# Reshaping a Minibinder for a DUF1292 Domain Protein

The target was a DUF1292 domain-containing protein from Eubacteriales, or possibly one domain of it. Its binding site was a largely helical surface with exposed aromatic and aliphatic side chains among polar and charged ones.

Target sequence: MNIDVAKEWIQDEKNVWGEDYTNITFSINDIMEFEEGTDIKNRYFVKNINILDKYMRMLDEASSKLNVKKKVLFFEVNNTSSSEASDIISELMEYKDKYKEVLYKLKYCAKCQCLKCIKKCRYDSCNSCDKSGKVTECNYDKYNVIMFNNFLAKLYNSETNSYDEVKVLCEIDILEKNTVYRVIDSNGEYLILTYTHDPLKGDSYGSVDDKEVFNLIANLYERNVQNLI

Starting binder, 83 residues: VSDDDLDVFERAVRDFKELKKALLEAEESGLPYEVTIEDNEDLPQPYLIVRFGDKEIRIVPFPENREAFKRNLKRYYGIEVKD

Modelled complex:
């Protein structure tokens, strides 16, 4: 195999699988900070990320082997032969084929894991925070549903010019609309609101004016409540 | 203990703890700070660098996809990485 073709192949693999690897590892960290009462080690992507991690490390090692140069007089030439490059690629392909079902499942998990935590606390590990999210339904192409057991938030009440403490029951990301929705219990009254996190301005909520969207969110919430029971 | 001796879960905890510590230090300084990604001469992974005042904190991130890493920093920490 031509060494430049092998280098390009390895770089393409690193780009593709590196995206999924990055998404999963950020999600693992996010879940660890906010997950309570759930065995995080039993989640499919937590149990199986080592398979992808080994593949990423094999790709790094292969890249290093193919980039080694030696000096011959005034020239630098590749230290790796065409036959050695073919053996390196064959080893990578054998590993990928052996674990192909796991690797493709991890790719789907990586998309679902992007919705793990709805609150970021730059200044603290939220060790006293009771909020934890459980993904109860995932349709990667359309939506993700996160159910909460004990998540308290502040909602501005314009009638009193103060903040009310409310319980966030659910967060739903509608991928097609690029919009996050929250289902909130305010003293027994259910609210469906849009949710935006702004690093500079903080959290904000908006109304859901589209009746079809409102009904979609309500239906997603209701069927996922039943899945918890 | 080397990186090879830790599973991915344990390495993620350590590396994100270092990132959070660096960002907290930068925020507590009250100074404007900047986050960049730069190539690493010794490792295939890049450096994530937090700069504020005269300080520079270097963190070796895991994963090889620079664009995915920038996107997740924005998503999870609200950080816009400068090139």
């Amino acid at each position: 195999m031509n060494i430049d073709v092998a280098k390009e192949w390895i770089q393409d693999e690193k780009n593709v699988w590196g995206e999924d690897y990055t998404n999963i590892t950020f999600s693992i960290n996010d879940i660890m900070e906010f997950e309570e009462g759930t065995d995080i080690k039993n989640r499919y992507f937590v149990k199986n990320i080592n398979i992808l991690d080994k593949y990423m490390r094999m790709l790094d090692e292969a890249s290093s082997k193919l980039n080694v140069k030696k000096k011959v007089l005034f020239f630098e030439v590749n230290n790796t032969s065409s036959s050695e490059a073919s053996d390196i690629i064959s080893e990578l392909m054998e590993y990928k084929d052996k674990y192909k079902e796991v690797l493709y499942k991890l790719k789907y998990c990586a998309k679902c894991q992007c919705l793990k935590c709805i609150k970021k606390c730059r200044y603290d590990s939220c060790n006293s925070c009771d909020k934890s999210g459980k993904v109860t339904e995932c349709n990667y192409d359309k939506y993700n549903v996160i159910m909460f057991n004990n998540f308290l938030a502040k909602l501005y009440n314009s009638e009193t010019n103060s903040y009310d403490e409310v319980k966030v029951l659910c967060e739903i990301d509608i991928l097609e609309k690029n919009t996050v929705y929250r289902v909130i219990d305010s003293n027994g009254e259910y609210l469906i609101l849009t949710y935006t996190h702004d690093p500079l301005k903080g959290d904000s909520y908006g109304s859901v004016d589209d009746k079809e969207v409102f009904n979609l969110i309500a239906n997603l919430y209701e069927r996922n409540v039943q899945n918890l029971i | 203990v080397s990186d090879d001796d830790l599973d991915v879960f344990e390495r993620a905890v350590r590396d994100f703890k270092e990132l959070k510590k660096a960002l907290l230090e930068a925020e507590e300084s009250g100074l404007p700070y900047e986050v960049t990604i730069e190539d690493n001469e010794d490792l295939p992974q890049p450096y994530l660098i937090v700069r504020f005042g005269d300080k520079e904190i270097r963190i070796v991130p895991f994963p090889e996809n620079r664009e995915a890493f920038k996107r997740n920093l924005k998503r999870y920490y609200g950080i816009e990485v400068k090139d």

The binder's first helix lay against target residues including F26, M32 and D53. Its second helix ran along target E19, T22 and F26, and the preceding loop reached toward target Y21 and M56.

Each variant carried several swaps and was compared with the parent sequence, the best design up to that point. All structures, and all verdicts on whether binding strengthened, weakened or held, came from computation rather than experiment.

## 1. P63A and N65T

In the binder's loop, P63 rested on target Y21 and T22, while N65 touched target G18 and E19 and hydrogen-bonded to the target backbone at N15. Predicted affinity fell sharply, and no reliable bound arrangement emerged. Proline restricts a loop's shape and asparagine reaches farther than threonine, so either loss could have mattered.

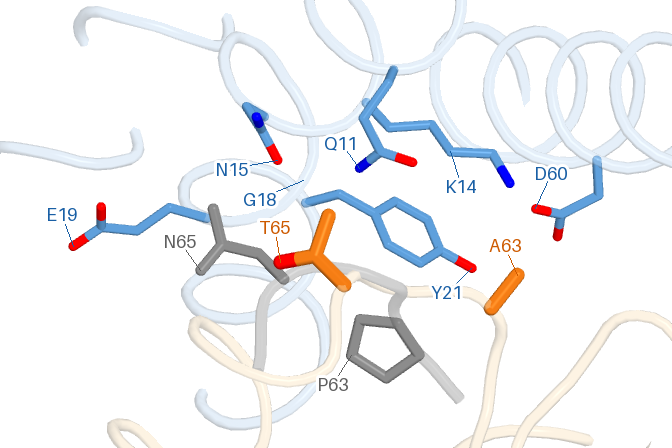
N65T and P63A near target N15, G18, E19 and Y21, with old side chains in gray, new ones in orange and target residues in blue. The close-ups each come from a single predicted structure, whose polar contacts are dashed; some don't hold up in repeat predictions, and the text doesn't count them.

## 2. L24I and F69R

Binder L24, in the first helix, made no lasting target contact, while F69, in the second, lay against target T22 and F26. The variant ranked far lower and could not be placed with confidence. Putting a charge on a largely nonpolar patch was the likelier cause, although L24I was not tested separately.

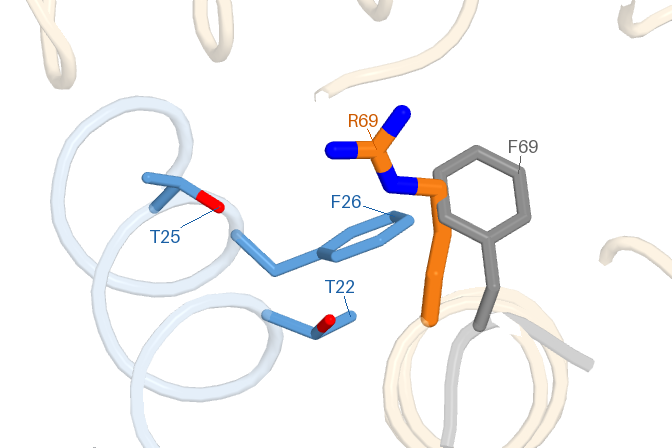
F69R laid onto the parent's pose, beside target T22, T25 and F26.

## 3. F62N and Y76E

The binder's loop residue F62 touched target Y21. Its second-helix Y76 covered target F26 and D30 and hydrogen-bonded to target S27. A large decrease in predicted affinity followed, leaving the binding mode uncertain. Two aromatic rings had gone, and the glutamate may also have been repelled by target D30.

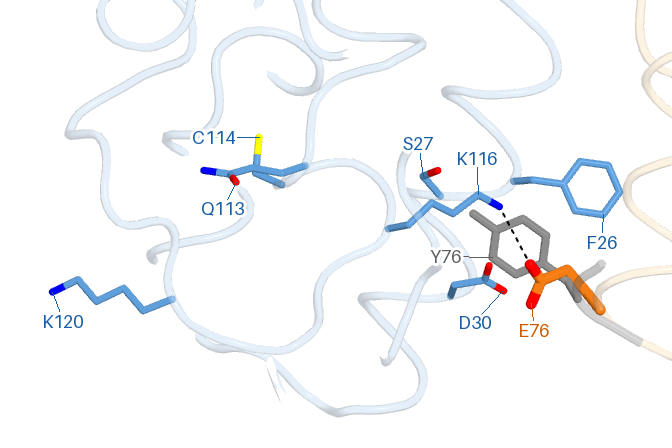
Y76E with target F26, S27 and D30.

## 4. F16R and Y76R

Binder F16, in the first helix, leaned on target T25, F26 and N29, and Y76 met target F26, S27 and D30. With arginine at both positions, predicted affinity fell.

The binder shifted. R16 hydrogen-bonded to target T25, R76 formed a salt bridge with target D30, and both still touched target F26. The new polar bonds apparently did not repay the loss of flat rings.

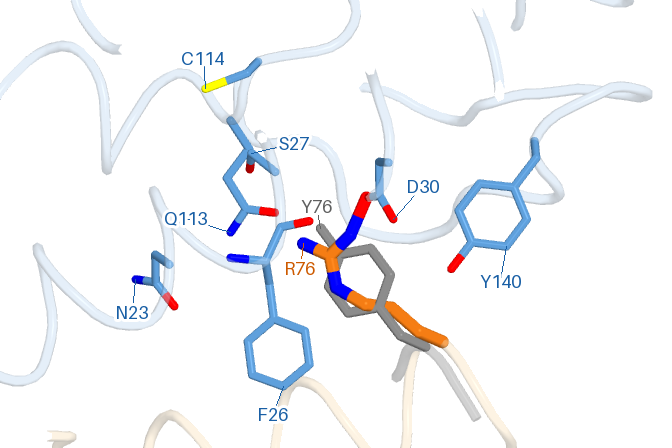
Y76R with target F26, S27 and D30.

## 5. A68V and Y76K

In the binder's second helix, A68 sat against target E19 and T22, two turns from Y76 and its contacts with target F26 and D30. This variant ranked much lower, with no dependable pose. Branched valine may have crowded a close approach, or lysine may have covered target F26 poorly.

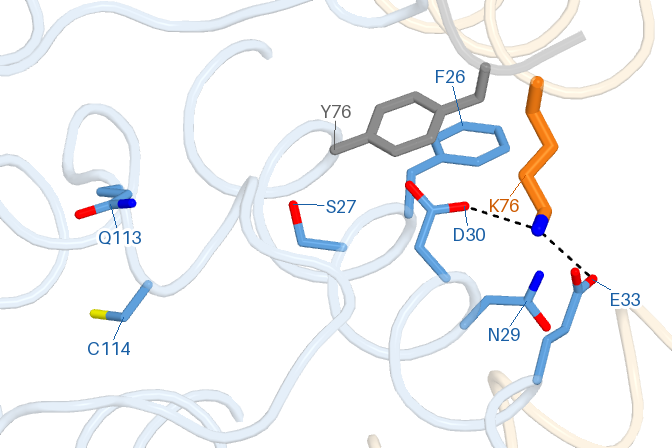
Y76K with target F26, S27 and D30.

## 6. F9V and L31E

Binder F9 reached from the first helix to target I28, M32, I40 and K41, whereas loop residue L31 had no regular partner on the target. Predicted affinity rose, and this variant became the parent sequence.

V9 kept only target I28 and M32, E31 stayed off the interface, and binder Y76 lost its hydrogen bond to target S27. These contacts did not explain the gain, though they suggested that position 9 needed no large ring.

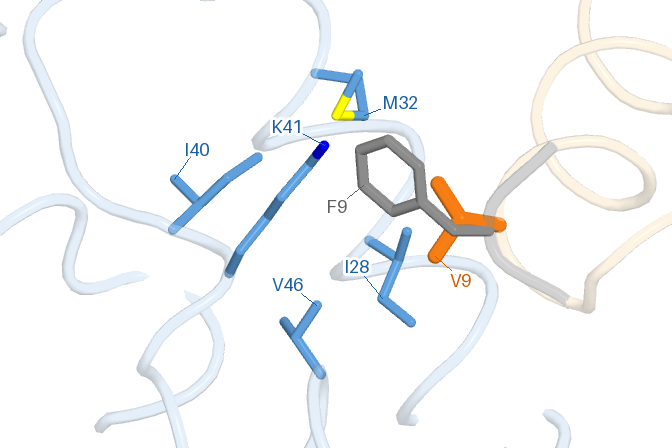
F9V with target I28, M32, I40 and K41.

## 7. F69W and R75L

Binder F69 lay on target T22 and F26. Farther along the second helix, R75 touched the like-charged target K116. Predicted affinity was essentially unchanged, and the parent sequence was retained.

W69 preserved both contacts, while L75 had no consistent partner. The patch seemed to accept a larger ring, but neither that nor removing the charge brought an evident benefit.

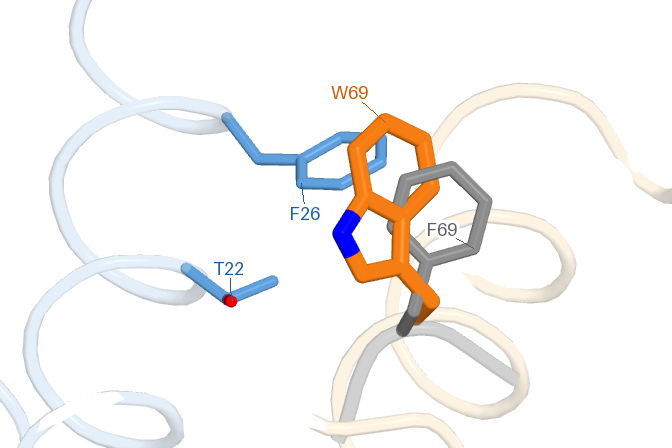
F69W with target T22 and F26.

## 8. P61M and E64Y

Both swaps lay in the binder's loop. P61 made no sustained target contact, and E64 touched target M56 with its negative charge near target D60. The variant ranked higher, so both swaps were carried forward.

Y64 packed against target Y21 as well as M56, while M61 remained unengaged. Replacing a repelled carboxylate with an aromatic ring offered a plausible explanation, although losing the proline could also have altered the loop.

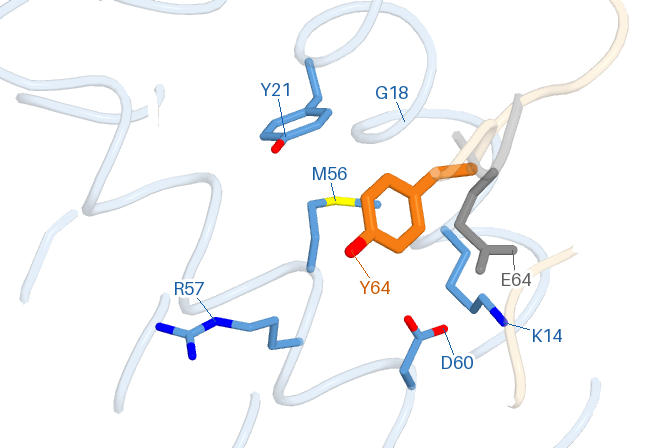
E64Y with target Y21, M56 and D60.

## 9. E10D, N40D, F62I and Y77F

Binder E10, in the first helix, and loop residues N40 and F62 had no stable target contacts in this parent sequence. Y77, in the second helix, touched target F26 and hydrogen-bonded to target N29. Predicted affinity increased, and all four swaps entered the parent sequence.

F77 kept the ring contact without the hydrogen bond, I62 grazed target D60, and neither aspartate engaged the target. Binder Y64 gained target G18 as N65 lost it, and binder N72 gained target T22. A slight reseating may have helped, but no single swap could be credited.

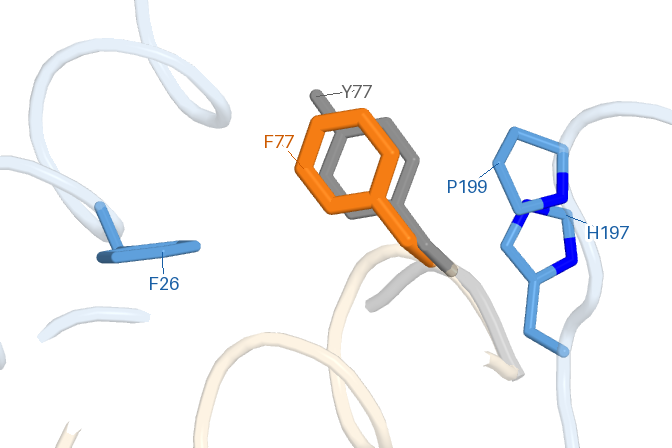
Y77F with target F26, H197 and P199, the old binder laid onto the new pose.

## 10. F16S, Y64S, R75H and G78N

Binder F16 touched target T25, F26 and N29. Y64 now spanned target G18, Y21, M56 and D60, hydrogen-bonding to the last. R75 hydrogen-bonded to target Q113, and loop residue G78 had no steady partner. Together, the swaps lowered predicted affinity.

S16 retained only target N29, with a hydrogen bond, and S64 touched only target K14. H75 and N78 made no lasting contact. The serines probably left uncovered much of the surface that the rings had buried.

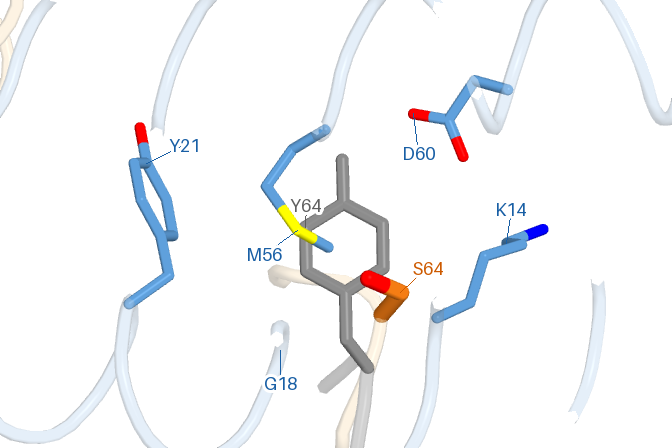
Y64S with target K14, G18, Y21, M56 and D60.

## 11. F69L and N72H

Binder F69 and N72, a helical turn apart, both contacted target T22 and F26, and N72 also hydrogen-bonded to target N23. Predicted affinity dropped steeply.

H72 preserved the hydrogen bond, but neither new residue held target T22. Binder F16 also lost target T25, and F77 lost target F26. The fit seemed to have loosened across both helices.

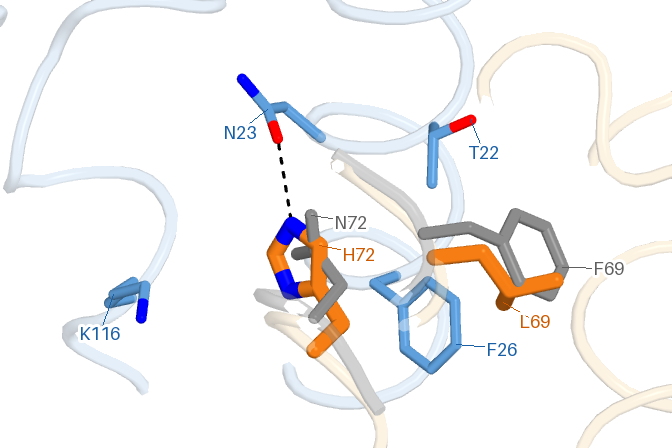
N72H and F69L with target T22, N23 and F26.

## 12. F16R and R58E

Binder F16 rested on target T25, F26 and N29, while R58, on the third strand, stood clear of the interface. The result ranked lower than the parent sequence.

R16 hydrogen-bonded to target N29 and formed salt bridges with target D30 and E33, but left T25 and F26. E58 remained unengaged. Binder D4 lost its salt bridge, and F69 lost target T22. As in variant 4, exposed charge pairs seemed a poor substitute for ring packing.

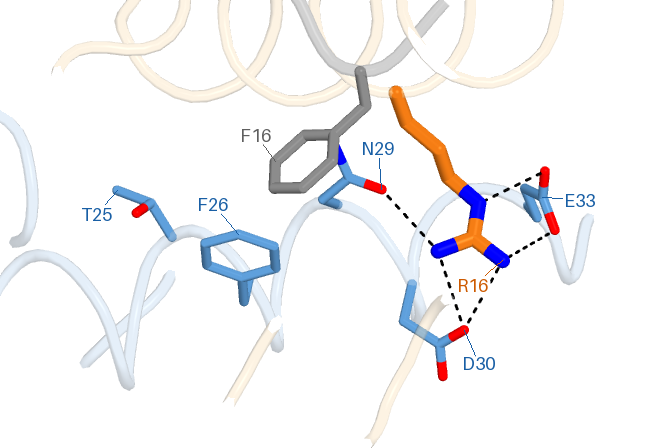
F16R with target T25, F26, N29, D30 and E33.

## 13. D4N and R75S

Near the binder's N-terminus, D4 formed a salt bridge with target R57, while R75 hydrogen-bonded to target Q113. The variant ranked about level with the parent sequence, which stayed in place.

Both interactions disappeared, and S75 merely brushed target K116. Peripheral polar bonds compete with water, which may explain why these seemed worth so little.

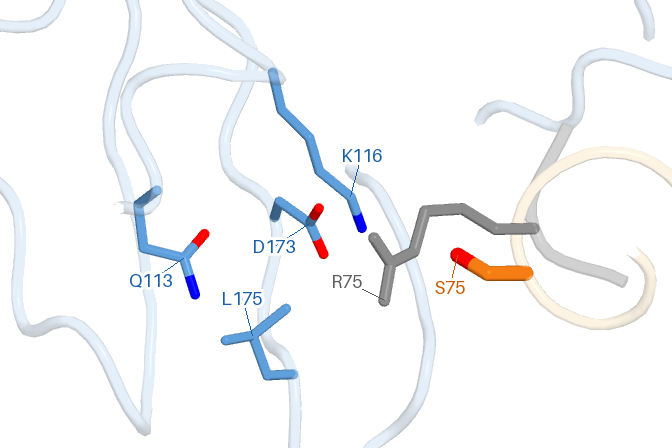
R75S with target Q113 and K116.

## 14. I62V, A68G, F69Y and R75Q

Binder I62 lightly touched target D60, A68 met target E19 and T22, F69 lay on target T22 and F26, and R75 bonded to target Q113. Predicted affinity decreased.

V62 lost its contact, G68 scarcely reached target T22, Y69 held only target F26, and Q75 grazed target K116. Binder Y64 also lost target G18. Poorer coverage of target T22 and glycine's tendency to destabilize helices were both plausible causes.

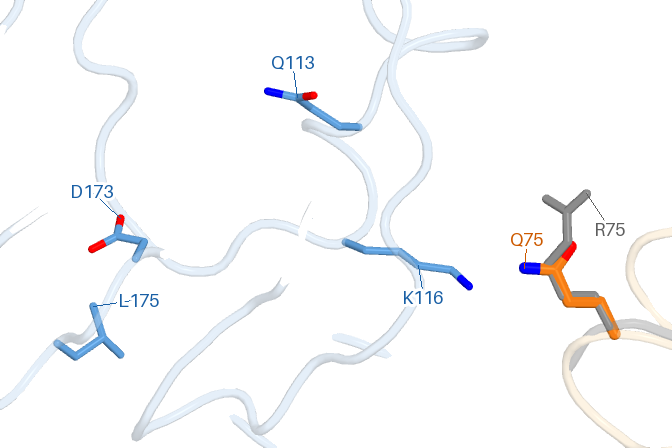
R75Q with target Q113, K116, D173 and L175.

## 15. K20R, Y64F, F77D and G78Q

In the binder's first helix, K20 formed a salt bridge with target E33. Y64 packed against target G18, Y21, M56 and D60, F77 touched target F26, and G78 had no regular contact. The fall in predicted affinity was large.

R20 kept the salt bridge, and F64 kept the packing but lost tyrosine's hydrogen bond to target D60. Neither D77 nor Q78 engaged the target. The binder shifted, its F16 leaving target T25 and its N72 leaving target T22. A carboxylate replacing a ring beside target F26 was a likely contributor, though not an isolated one.

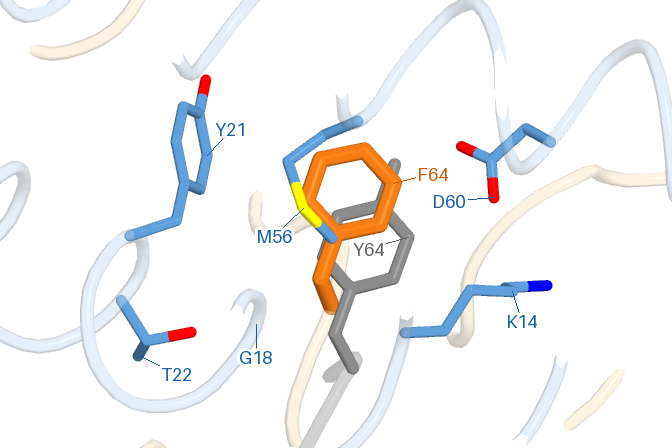
Y64F with target G18, Y21, M56 and D60.

## 16. D4E and R75I

Binder D4 paired with target R57, and R75 with target Q113. Predicted affinity held roughly steady, and the swaps were not kept.

Despite retaining the charge, E4 made no persistent salt bridge, and I75 only skimmed target K116. This agreed with variant 13, where both original interactions had appeared dispensable.

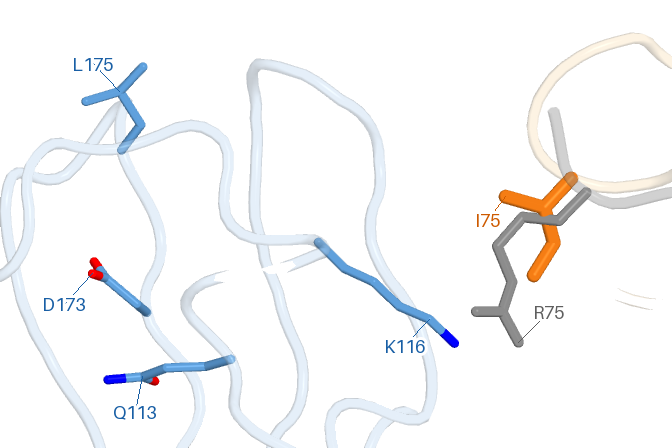
R75I with target Q113 and K116.

## 17. D4N, F16D, N72F and Y76M

Binder D4 paired with target R57, and F16, N72 and Y76 all bordered target F26, with N72 also hydrogen-bonding to target N23. The variant ranked far below the parent sequence, and its placement was unresolved. Because D4N had been tolerated in variant 13, disruption around target F26 was the more probable cause.

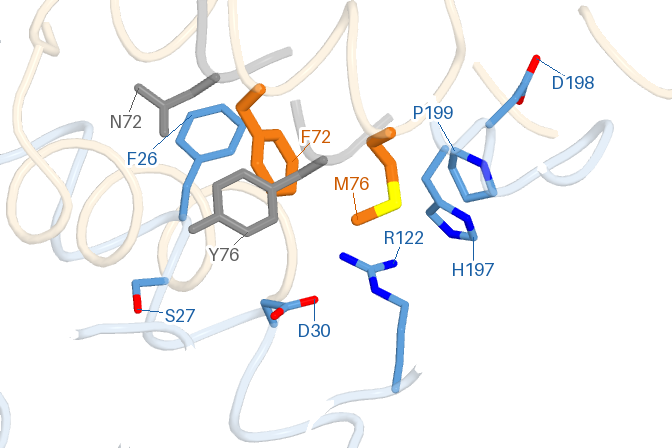
Y76M and N72F laid onto the parent's pose, near target F26, S27 and D30.

## 18. F16L and L23A

In the binder's first helix, F16 touched target T25, F26 and N29, while L23 had no steady target contact. Predicted affinity fell.

L16 kept target F26 and N29 but lost T25, A23 stayed off the interface, and binder Y64 lost target G18. Hydrophobicity alone may not have replaced the ring's shape, although L23A could also have weakened the binder's own packing.

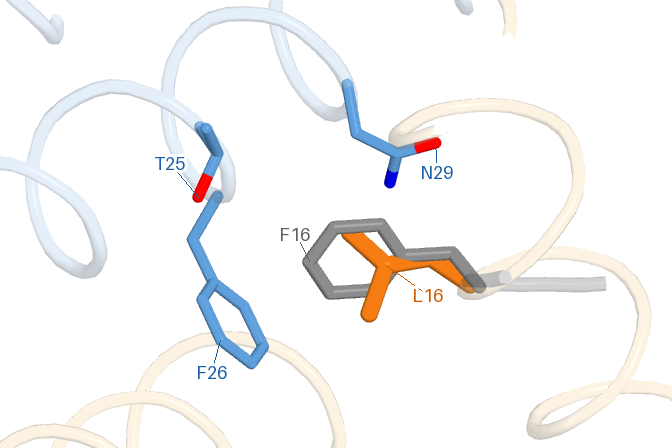
F16L with target T25, F26 and N29.

## What the target wanted from a binder

The best design was variant 9, carrying F9V, E10D, L31E, N40D, P61M, F62I, E64Y and Y77F. It ranked far higher than the start in predicted affinity, with a confidently modelled interface.

Final sequence: VSDDDLDVVDRAVRDFKELKKALLEAEESGEPYEVTIEDDEDLPQPYLIVRFGDKEIRIVMIPYNREAFKRNLKRYFGIEVKD

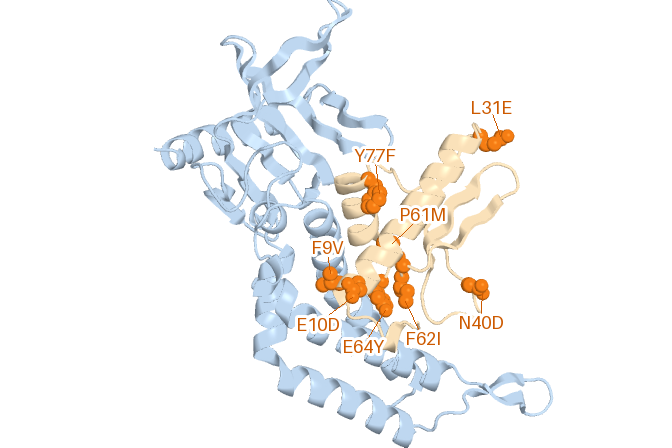
The final complex, with the target in pale blue, the binder in pale orange and side chains that differ from the start as orange spheres.

The predictions favored aromatic rings around target F26, supplied by binder F16, F69, Y76 and F77, with L73 alongside. Every variant that replaced binder F16 or Y76 ranked lower, though always with other swaps present. Position 69 tolerated tryptophan, which kept contact with target T22, whereas variants with leucine or tyrosine there lost that contact and ranked lower.

They also favored tyrosine at binder position 64, against target Y21 and M56 and hydrogen-bonded to target D60. Binder N65 and N72 supplied hydrogen bonds to target N15 and N23, A68 fitted closely against target T22, and valine sufficed at binder position 9. Binder R11, K20 and R71 paired with target D53, E33 and E19, but their individual worth was untested. Binder positions 4 and 75 appeared permissive.

The changes to avoid, according to the predictions, were charged or small side chains in place of the rings around target F26, even when new salt bridges formed, and probably an acidic residue facing target D60.